# Refining a nanobody against YhjQ: a worked example in interface chemistry

The target is the cellulose synthase operon protein YhjQ from Plesiomonas, and the binder is a nanobody of 125 residues. Both are numbered sequentially along the sequences shown.

Target sequence: MPVIAIQGIRGGCGTTTVAAGLAATLQAMDYPVLLWDLSPHNLLGQHVGLGFHINTGWAQAITEQRPWYQAAFATGYPNLLLLPFGRPTNFAALDTLPSTWLQQAVSSLALDRRTWIILDIPRYPLTFAQQAHDIADLWLHVTEADPACHALMYSAAHPAEMLTQQQVTPDAAALDHHYWLVNRHHTYPQLSRDIWQLWQTTLGNKLVPGAIHQDEAIREALATKQLITDFAPQSLAAQDFLSLATWCKKRVEQGS

Starting binder sequence: QVQLVESGGGLVQTGGSLRLSCAASGRLFSRYVMGWFRQAPGKEREFVSSIFSSGAFIFYANSVKGRFTISRDNAKNTVYLQMNSLKAEDTAVYYCAAFRYGVLHVTSEDSYAYWGQGTQVTVSS

Predicted complex (target, then binder):
């Protein structure tokens, strides 16, 4: 039962788009997929057709003392289950959850062993990010090939240092199962190509070999509330996500 | 159009077992999430269990978890509810239901578009 955590180097890197795109691809390959939103922004469901007015979710259910698993949504796709964060009115009840809550929650769902769990991880708060780190088989750090993301990658507040409470570099072998994924890659600007080539050298095998290219089809699929695999199955983005899913599958099988 | 016909209800003593069946007609059975709901006298209809068309995702109400097992046979267009360790509180009319198309809560009654007539389960002490 592969657990894939997806977290951006900063806000606005397209973490939610990557999570939805990977889920869509794995679901289209007939894998069962649980798409789980751990972000208070509550944006993940919109990528699979959840209405904007829907405030229900697992976190919202907990704050209202309801069974959190009852906040699960079936989608129009037979292999895709959604757990949105929801829009809780306060967060106090979430702070009282045990540090093993996420592990216990996953176990309580009694999922089929072939199920892929895709976790959409916020930068803050760290509470569920740390719990997700305890159970994740792969951690994908989503970045863009630009100078600001390069600087953040080497900052003292690096996400891996915050999760592990150790000083680490982005290429450190001690960060087992952590990898960098470039999103919104533009092959036209020279600066983006230069940073991409730099990271191929400096990150080595910690860089996912392919990028998710900038593709208008991703935005169009979202606007029509369709998965990219249905909206534009022959698009560049659909091919990028197929390469990503294939790579993730190989890594999970090798690290099992 | 989907038609749902429940069977297997009856009278059973506390601690006993029953197996409910729901035969579905229509070309959309393999695409639906299927569920069981129950309604005790004077109470609102409540969620019992659900199963996705692939069988990969299964949900149980807390009150039945560990005692009831849902399964499906897509070749026979049939959903089953194996009920073990029955209690007096399990006395209800049990309904089979098929999910409506859309992005909807798995456990909400309002998410289900097609309903069977129900089958009575009575648990006596």
């Amino acid at each position: 039962m592969p657990v894939i955590a997806i977290q951006g180097i900063r806000g606005g890197c397209g973490t939610t788009t990557v999570a939805a795109g990977l889920a869509a691809t794995l679901q289209a390959m007939d894998y069962p997929v649980l798409l789980w939103d751990l972000s208070p922004h509550n944006l993940l469901g919109q990528h699979v057709g959840l209405g904007f007015h829907i405030n229900t979710g697992w976190a919202q259910a907990i704050t209202e003392q309801r069974p959190w698993y009852q906040a699960a949504f079936a989608t129009g796709y037979p292999n895709l289950l959604l757990l949105p964060f929801g829009r809780p009115t306060n967060f106090a009840a979430l702070d009282t959850l045990p540090s093993t809550w996420l592990q216990q929650a996953v176990s309580s769902l009694a999922l089929d062993r072939r199920t892929w769990i895709i976790l959409d991880i916020p930068r803050y708060p760290l509470t569920f990010a740390q719990q997700a780190h305890d159970i994740a088989d792969l951690w994908l750090h989503v970045t863009e090939a630009d100078p600001a993301c390069h600087a953040l990658m080497y900052s003292a507040a690096h996400p891996a240092e915050m999760l592990t409470q150790q000083q680490v570099t982005p290429d450190a072998a001690a960060l087992d199962h952590h990898y960098w994924l470039v999103n919104r890659h533009h092959t036209y600007p020279q600066l983006s190509r230069d940073i991409w080539q730099l990271w191929q050298t400096t990150l080595g095998n910690k860089l996912v070999p392919g990028a998710i290219h900038q593709d208008e089809a991703i935005r169009e699929a979202l606007a029509t509330k369709q998965l990219i695999t249905d909206f534009a199955p022959q698009s560049l983005a659909a091919q990028d996500f197929l390469s990503l899913a294939t790579w993730c599958k190989k890594r999970v099988e090798q690290g099992s | 159009q989907v038609q749902l016909v429940e069977s297997g209800g009856g009278l059973v003593q506390t601690g006993g077992s029953l197996r409910l069946s729901c035969a579905a007609s229509g070309r959309l059975f393999s695409r639906y999430v299927m569920g069981w709901f129950r309604q005790a006298p004077g109470k609102e209809r409540e969620f019992v269990s659900s199963i996705f068309s692939s069988g990969a995702f299964i949900f149980y109400a807390n009150s039945v978890k560990g005692r009831f097992t849902i399964s499906r046979d897509n070749a026979k267009n049939t959903v089953y509810l194996q009920m073990n360790s029955l209690k007096a509180e399990d006395t209800a009319v049990y309904y089979c239901a098929a999910f409506r198309y859309g992005v909807l809560h798995v456990t909400s009654e309002d998410s289900y578009a097609y309903w069977g007539q129900g089958t009575q389960v009575t648990v006596s002490s």

Everything below, structures and binding effects alike, was computed; nothing was measured in a laboratory.

## The site

The modelled site on the target was largely nonpolar, with scattered polar groups. In the starting binder, F57 in CDR2 sat against target P32, V33, L81, L111 and T115, while F52 and F59 shared L81 and A56 rested on P32. CDR3 ran along the target's 72–75 loop: binder L104 and V106 paired backbone to backbone with A74 and A72, V103 met G49, L50, F73 and T75, and H105 reached T56, Q70, A71 and F73. Each mutant below was compared with the best design so far, the parent sequence.

## CDR2 and CDR3 from P32 to A74

The first mutant carried F52->I + S54->N + V106->W. If the binder takes on these edits, its engagement with the target will likely be severely impaired, so the parent sequence stayed as it was. F52 had packed on target A74 and L81, S54 had hydrogen-bonded to N79, and V106 had touched F73 and A74 besides pairing with A72. The mutant's interface could not be modelled reliably, so its new contacts are unknown. The bulk of tryptophan at 106 may have been hard to fit, though the edits were not separated.

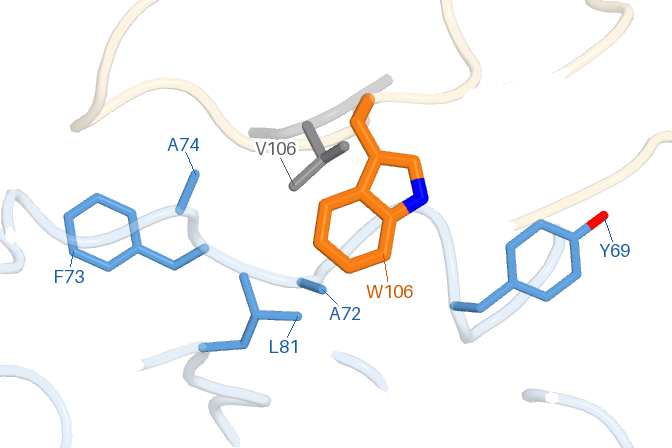
The V106->W edit near target residues Y69, A72, F73, A74 and L81, with the old side chain in gray, the new one in orange and the target in blue. The close-ups each come from a single predicted structure, whose polar contacts are dashed; the description keeps to bonds found in a majority of the models.

The next mutant combined V33->T + G102->A + L104->T. Predicted affinity for the target after these edits: greatly reduced. The parent sequence was kept. V33 in CDR1 had only grazed target A74, and T33 held no lasting contact. A102 made the same slight contacts with A74, T75 and G76 as G102, and T104 kept the backbone hydrogen bond with A74. Binder V103 no longer packed on F73. These small changes do not explain so large a predicted loss.

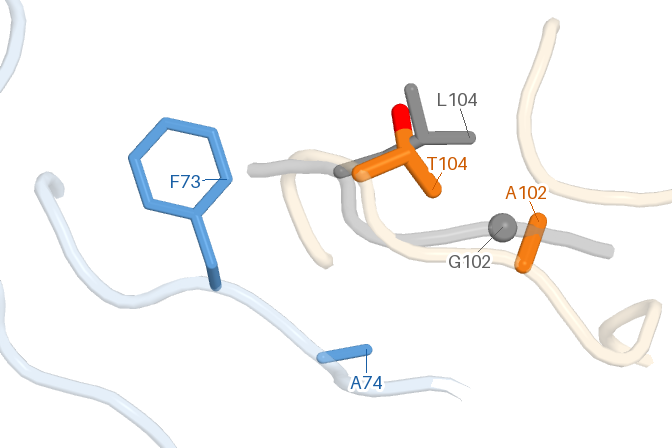
The L104->T and G102->A edits beside target residues F73 and A74.

Another mutant brought together S54->K + F57->N + F59->W. The combination was predicted to compromise affinity for the target heavily, and the parent sequence was unchanged. S54 had bonded to target N79, F57 had covered P32, V33, L81, L111 and T115, and F59 had packed on A72 and L81. No dependable arrangement emerged for the replacements. A likely contributor was F57->N, which put a small polar side chain where a large nonpolar one had faced mostly nonpolar residues.

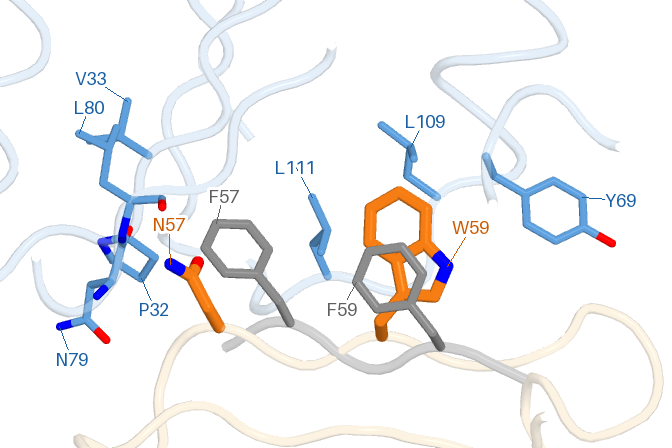
The F57->N and F59->W edits among target residues P32, V33, Y69, N79, L80, L109 and L111.

## CDR3 around T56 and F73

Assessed next was S30->T + H105->I; the binder was predicted to outperform the running best, and it became the parent sequence. Residue 30, in CDR1, had no steady target contact before or after. H105 had hydrogen-bonded to target T56 and to the backbone of Q70 while packing on T56, A71 and F73; I105 gave up both bonds and packed on T56 and F73. Binder Y32 gained contacts with A74 and G76. A nonpolar side chain probably suited F73 better, although S30->T came along with it.

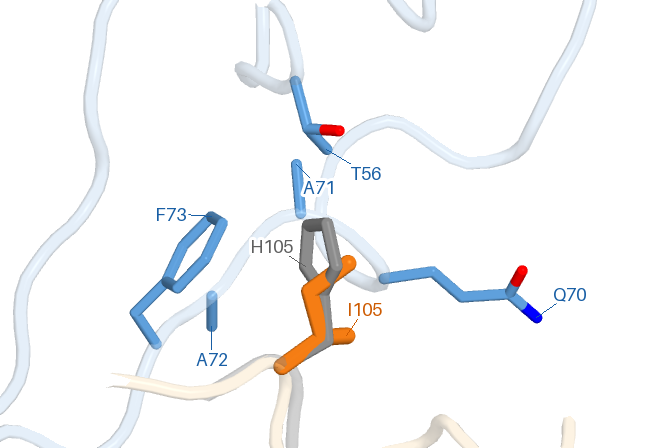
The H105->I edit near target residues T56, Q70, A71, A72 and F73.

The following mutant held F52->Y + F99->L + L104->H. If the binder takes on these edits, its engagement with the target will likely be impaired, so they were not carried forward. Y52 kept A74 and P78, exchanged L81 for L80, and gained a hydrogen bond to the backbone of L80. L99 only brushed A74, where F99 had packed, and H104 retained its backbone bond to A74. Y32 lost its contacts with A74 and G76. The smaller side chain at 99 may have cost some packing, but no edit was tested alone.

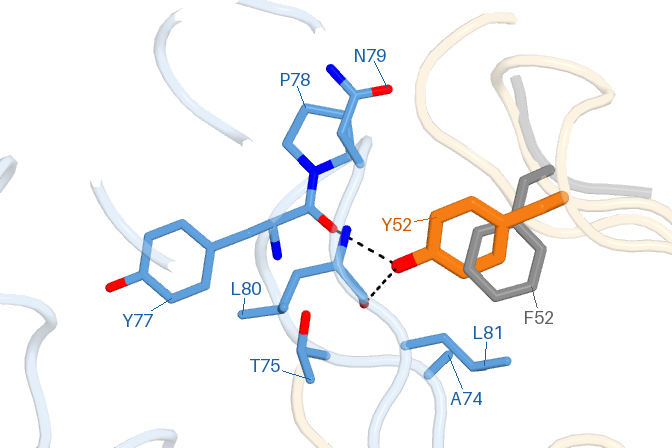
The F52->Y edit near target residues A74, T75, Y77, P78, N79, L80 and L81.

Then came T30->S + G102->S + I105->D. Predicted affinity for the target after these edits: greatly reduced. The parent sequence remained in place. T30 had made no steady contact, G102 had only skimmed A74 and G76, and I105 had packed on T56 and F73. The altered interface had no trustworthy model. A plausible cause was the negative charge of D105, set where a nonpolar side chain had met F73.

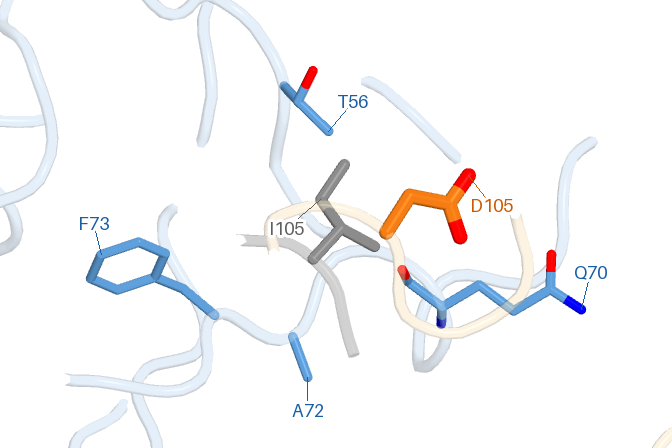
The I105->D edit near target residues T56, Q70, A72 and F73.

The next mutant paired L104->V + V106->F. It was predicted to compromise affinity for the target, and the parent sequence stood. V104 preserved the backbone bond to A74. F106 packed on A72, F73 and A74, but the backbone pairing that V106 had made with A72 was gone. Elsewhere, Y101 gained G76 and P78, G102 gained a backbone bond with T75, and Y32 lost A74 and G76. The larger ring at 106 may have disturbed the pairing with A72.

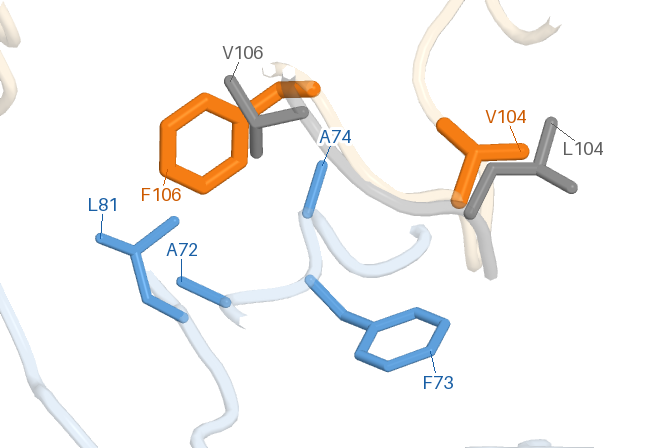
The V106->F and L104->V edits near target residues A72, F73, A74 and L81.

## CDR3 from G49 to G76, with CDR2 alongside

Assessed next was G102->S + L104->R + A113->D; the binder was predicted to outperform the running best and became the parent sequence. S102 formed a backbone hydrogen bond with target T75, and R104 kept the one with A74. Residue 113 touched nothing steadily in either form. Y101 now packed on G76, Y77 and P78, while Y32 lost A74 and G76. The added contacts fit the predicted gain but cannot fully account for it, since the previous mutant had gained similar ones. Nor do the contacts show what R104's side chain or D113 contributed.

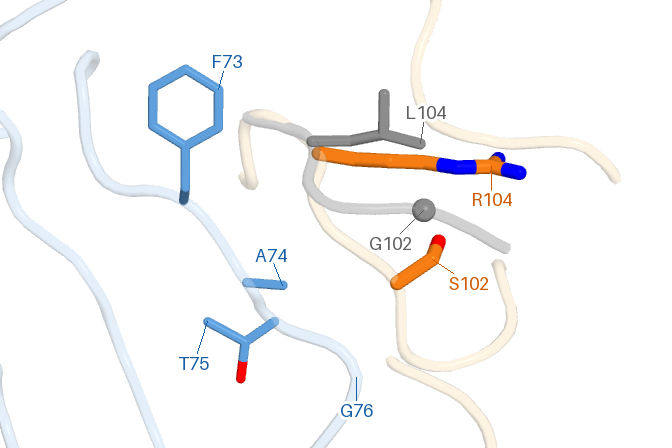
The L104->R and G102->S edits near target residues F73, A74, T75 and G76.

A further mutant combined V103->A + R104->L. If the binder takes on these edits, its engagement with the target will likely be severely impaired, and the parent sequence was retained. V103 had packed on G49 and L50; A103 made only faint contacts with those residues and their neighbours. L104 kept the backbone bond to A74, and Y101 lost Y77. The shorter side chain at 103 probably left the target less well covered, though the return to L104 may also have mattered.

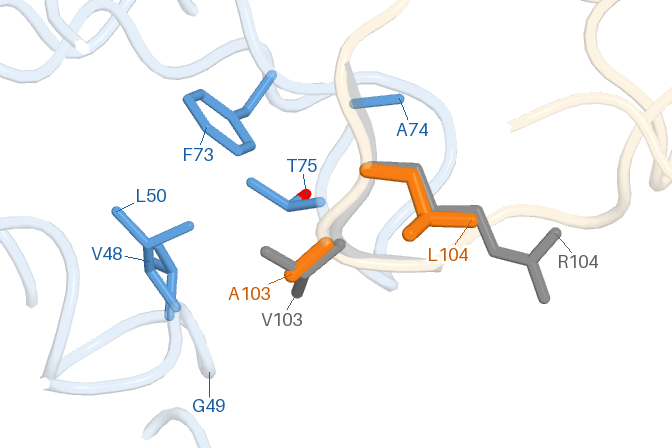
The V103->A and R104->L edits near target residues V48, G49, L50, F73, A74 and T75.

The next mutant carried A56->M + F59->I + F99->Y. Predicted affinity for the target after these edits: greatly reduced. The parent sequence was not replaced. M56 kept P32 and added N79, and Y99 still packed on A74. I59, however, gave up A72 and L81 for Y69. Loss of the broad aromatic ring at 59 is a reasonable suspect, but the three edits were not separated.

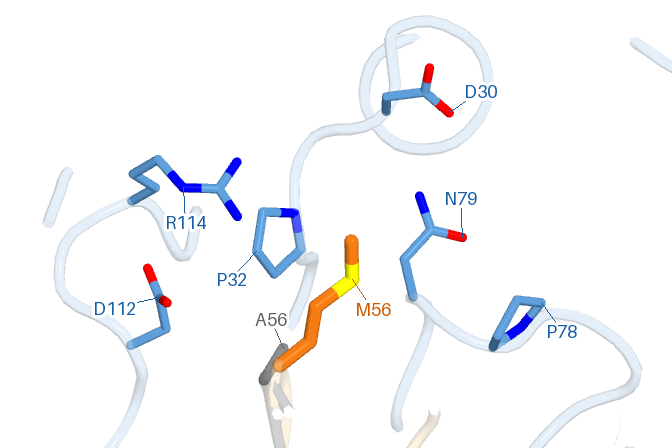
The A56->M edit near target residues D30, P32, P78, N79, D112 and R114.

Another mutant held S102->K + T107->Y. It was predicted to spare affinity for the target, performing about the same, so the parent sequence was left alone. K102 kept the backbone bond with T75. T107 had packed on Q70 and hydrogen-bonded to its backbone; Y107 packed on Y69 and Q70 instead. The backbone bonds from binder Y60 and N62 to Y69 disappeared, as did F59's contact with A72. Gains and losses may simply have balanced.

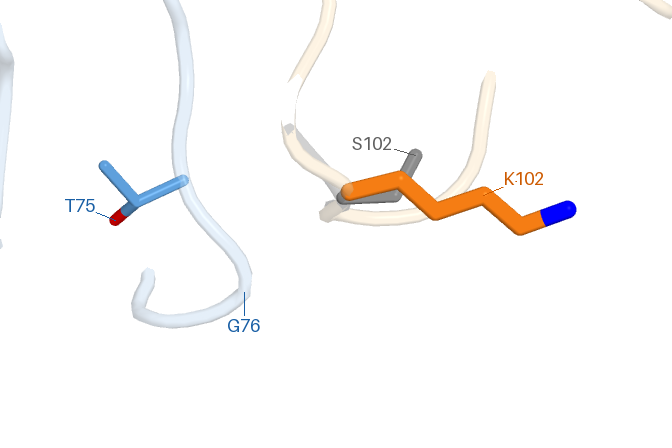
The S102->K edit beside target residues T75 and G76.

## CDR2 and CDR3 around G76 to N79

Assessed here was S53->F + Y101->W; the binder was predicted to underperform the running best, and the parent sequence held. S53 had merely touched P78, and F53 found no steady partner. W101 kept Y77 and P78 but traded G76 for N79. S54 gained a hydrogen bond to N79, and F57 gained T115. These contacts do not explain the predicted decline.

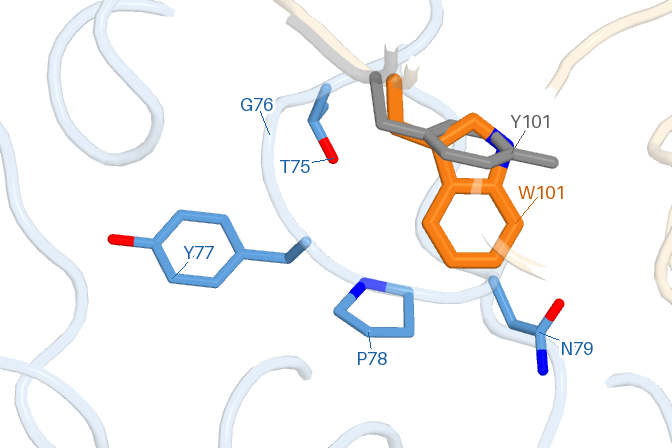
The Y101->W edit near target residues T75, G76, Y77, P78 and N79.

The next mutant joined S53->V + Y101->F + I105->Y. If the binder takes on these edits, its engagement with the target will likely be severely impaired; the parent sequence persisted. V53 made no steady contact, and F101 kept Y77 and P78 but lost G76. Y105 packed on L50, I54, T56, A71 and F73, more residues than I105 had met. Yet S102 lost its backbone bond with T75. The larger side chain at 105 may have disturbed its surroundings despite its added contacts.

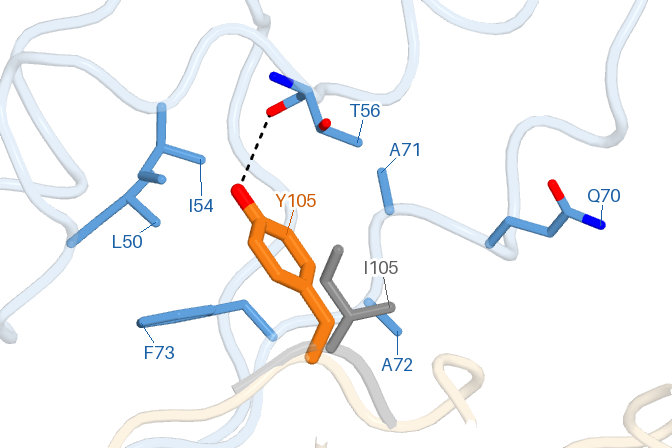
The I105->Y edit near target residues L50, I54, T56, Q70, A71, A72 and F73.

The mutant after that contained S54->T + F59->Y + Y101->R. Predicted affinity for the target after these edits: greatly reduced. The parent sequence was kept. T54 gained hydrogen bonds to N79 and to the backbone of P78. Y59 kept A72, lost L81 and added Y69 and L109, while R101 still packed on G76, Y77 and P78. Y60 lost its backbone bond to Y69. A charged, non-aromatic side chain may have suited Y77 and P78 less well than tyrosine, but the edits were not isolated.

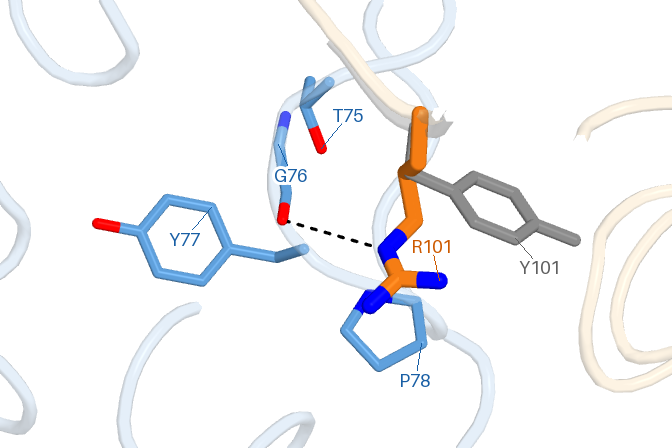
The Y101->R edit near target residues T75, G76, Y77 and P78.

## The whole interface

The best design overall was the parent sequence set by G102->S + L104->R + A113->D, which also carried S30->T + H105->I. It was predicted to bind far better than the starting design.

Final binder sequence: QVQLVESGGGLVQTGGSLRLSCAASGRLFTRYVMGWFRQAPGKEREFVSSIFSSGAFIFYANSVKGRFTISRDNAKNTVYLQMNSLKAEDTAVYYCAAFRYSVRIVTSEDSYDYWGQGTQVTVSS

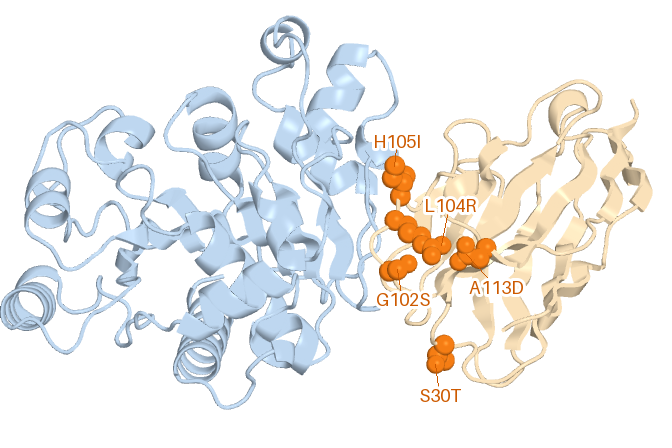
The whole final complex, with the target in pale blue, the binder in pale orange and the side chains that differ from the start as orange spheres.

## What this target wants from a binder

The predictions favor a nonpolar CDR2 surface: F57 against P32, V33, L80, L81 and L111, with F52 and F59 beside it. Every replacement tried at these three positions, even another aromatic at 52 or 59, came in a mutant predicted to be worse, though always with other edits.

In CDR3, the predictions favor V103 over alanine against G49 and L50, and a mid-sized nonpolar side chain at 105 against T56 and F73; aspartate and tyrosine there both accompanied large predicted losses. V106 is best kept compact, since phenylalanine and tryptophan both appeared in mutants predicted to be weaker. Y101 suits G76, Y77 and P78, and tryptophan, phenylalanine and arginine all accompanied predicted declines.

The backbone bonds to A72, A74 and T75 are worth preserving, but they do not guarantee strong predicted binding: the one to A74 survived in several mutants that were predicted to do poorly. Position 102 seems to tolerate serine or lysine, and 107 threonine or tyrosine. Arginine at 104 belonged to the best design, but its own share of the predicted gain remains unresolved. Above all, the predictions favor avoiding polar or charged replacements where the binder meets nonpolar residues, and they show that a mutant with more contacts is not always predicted to bind better.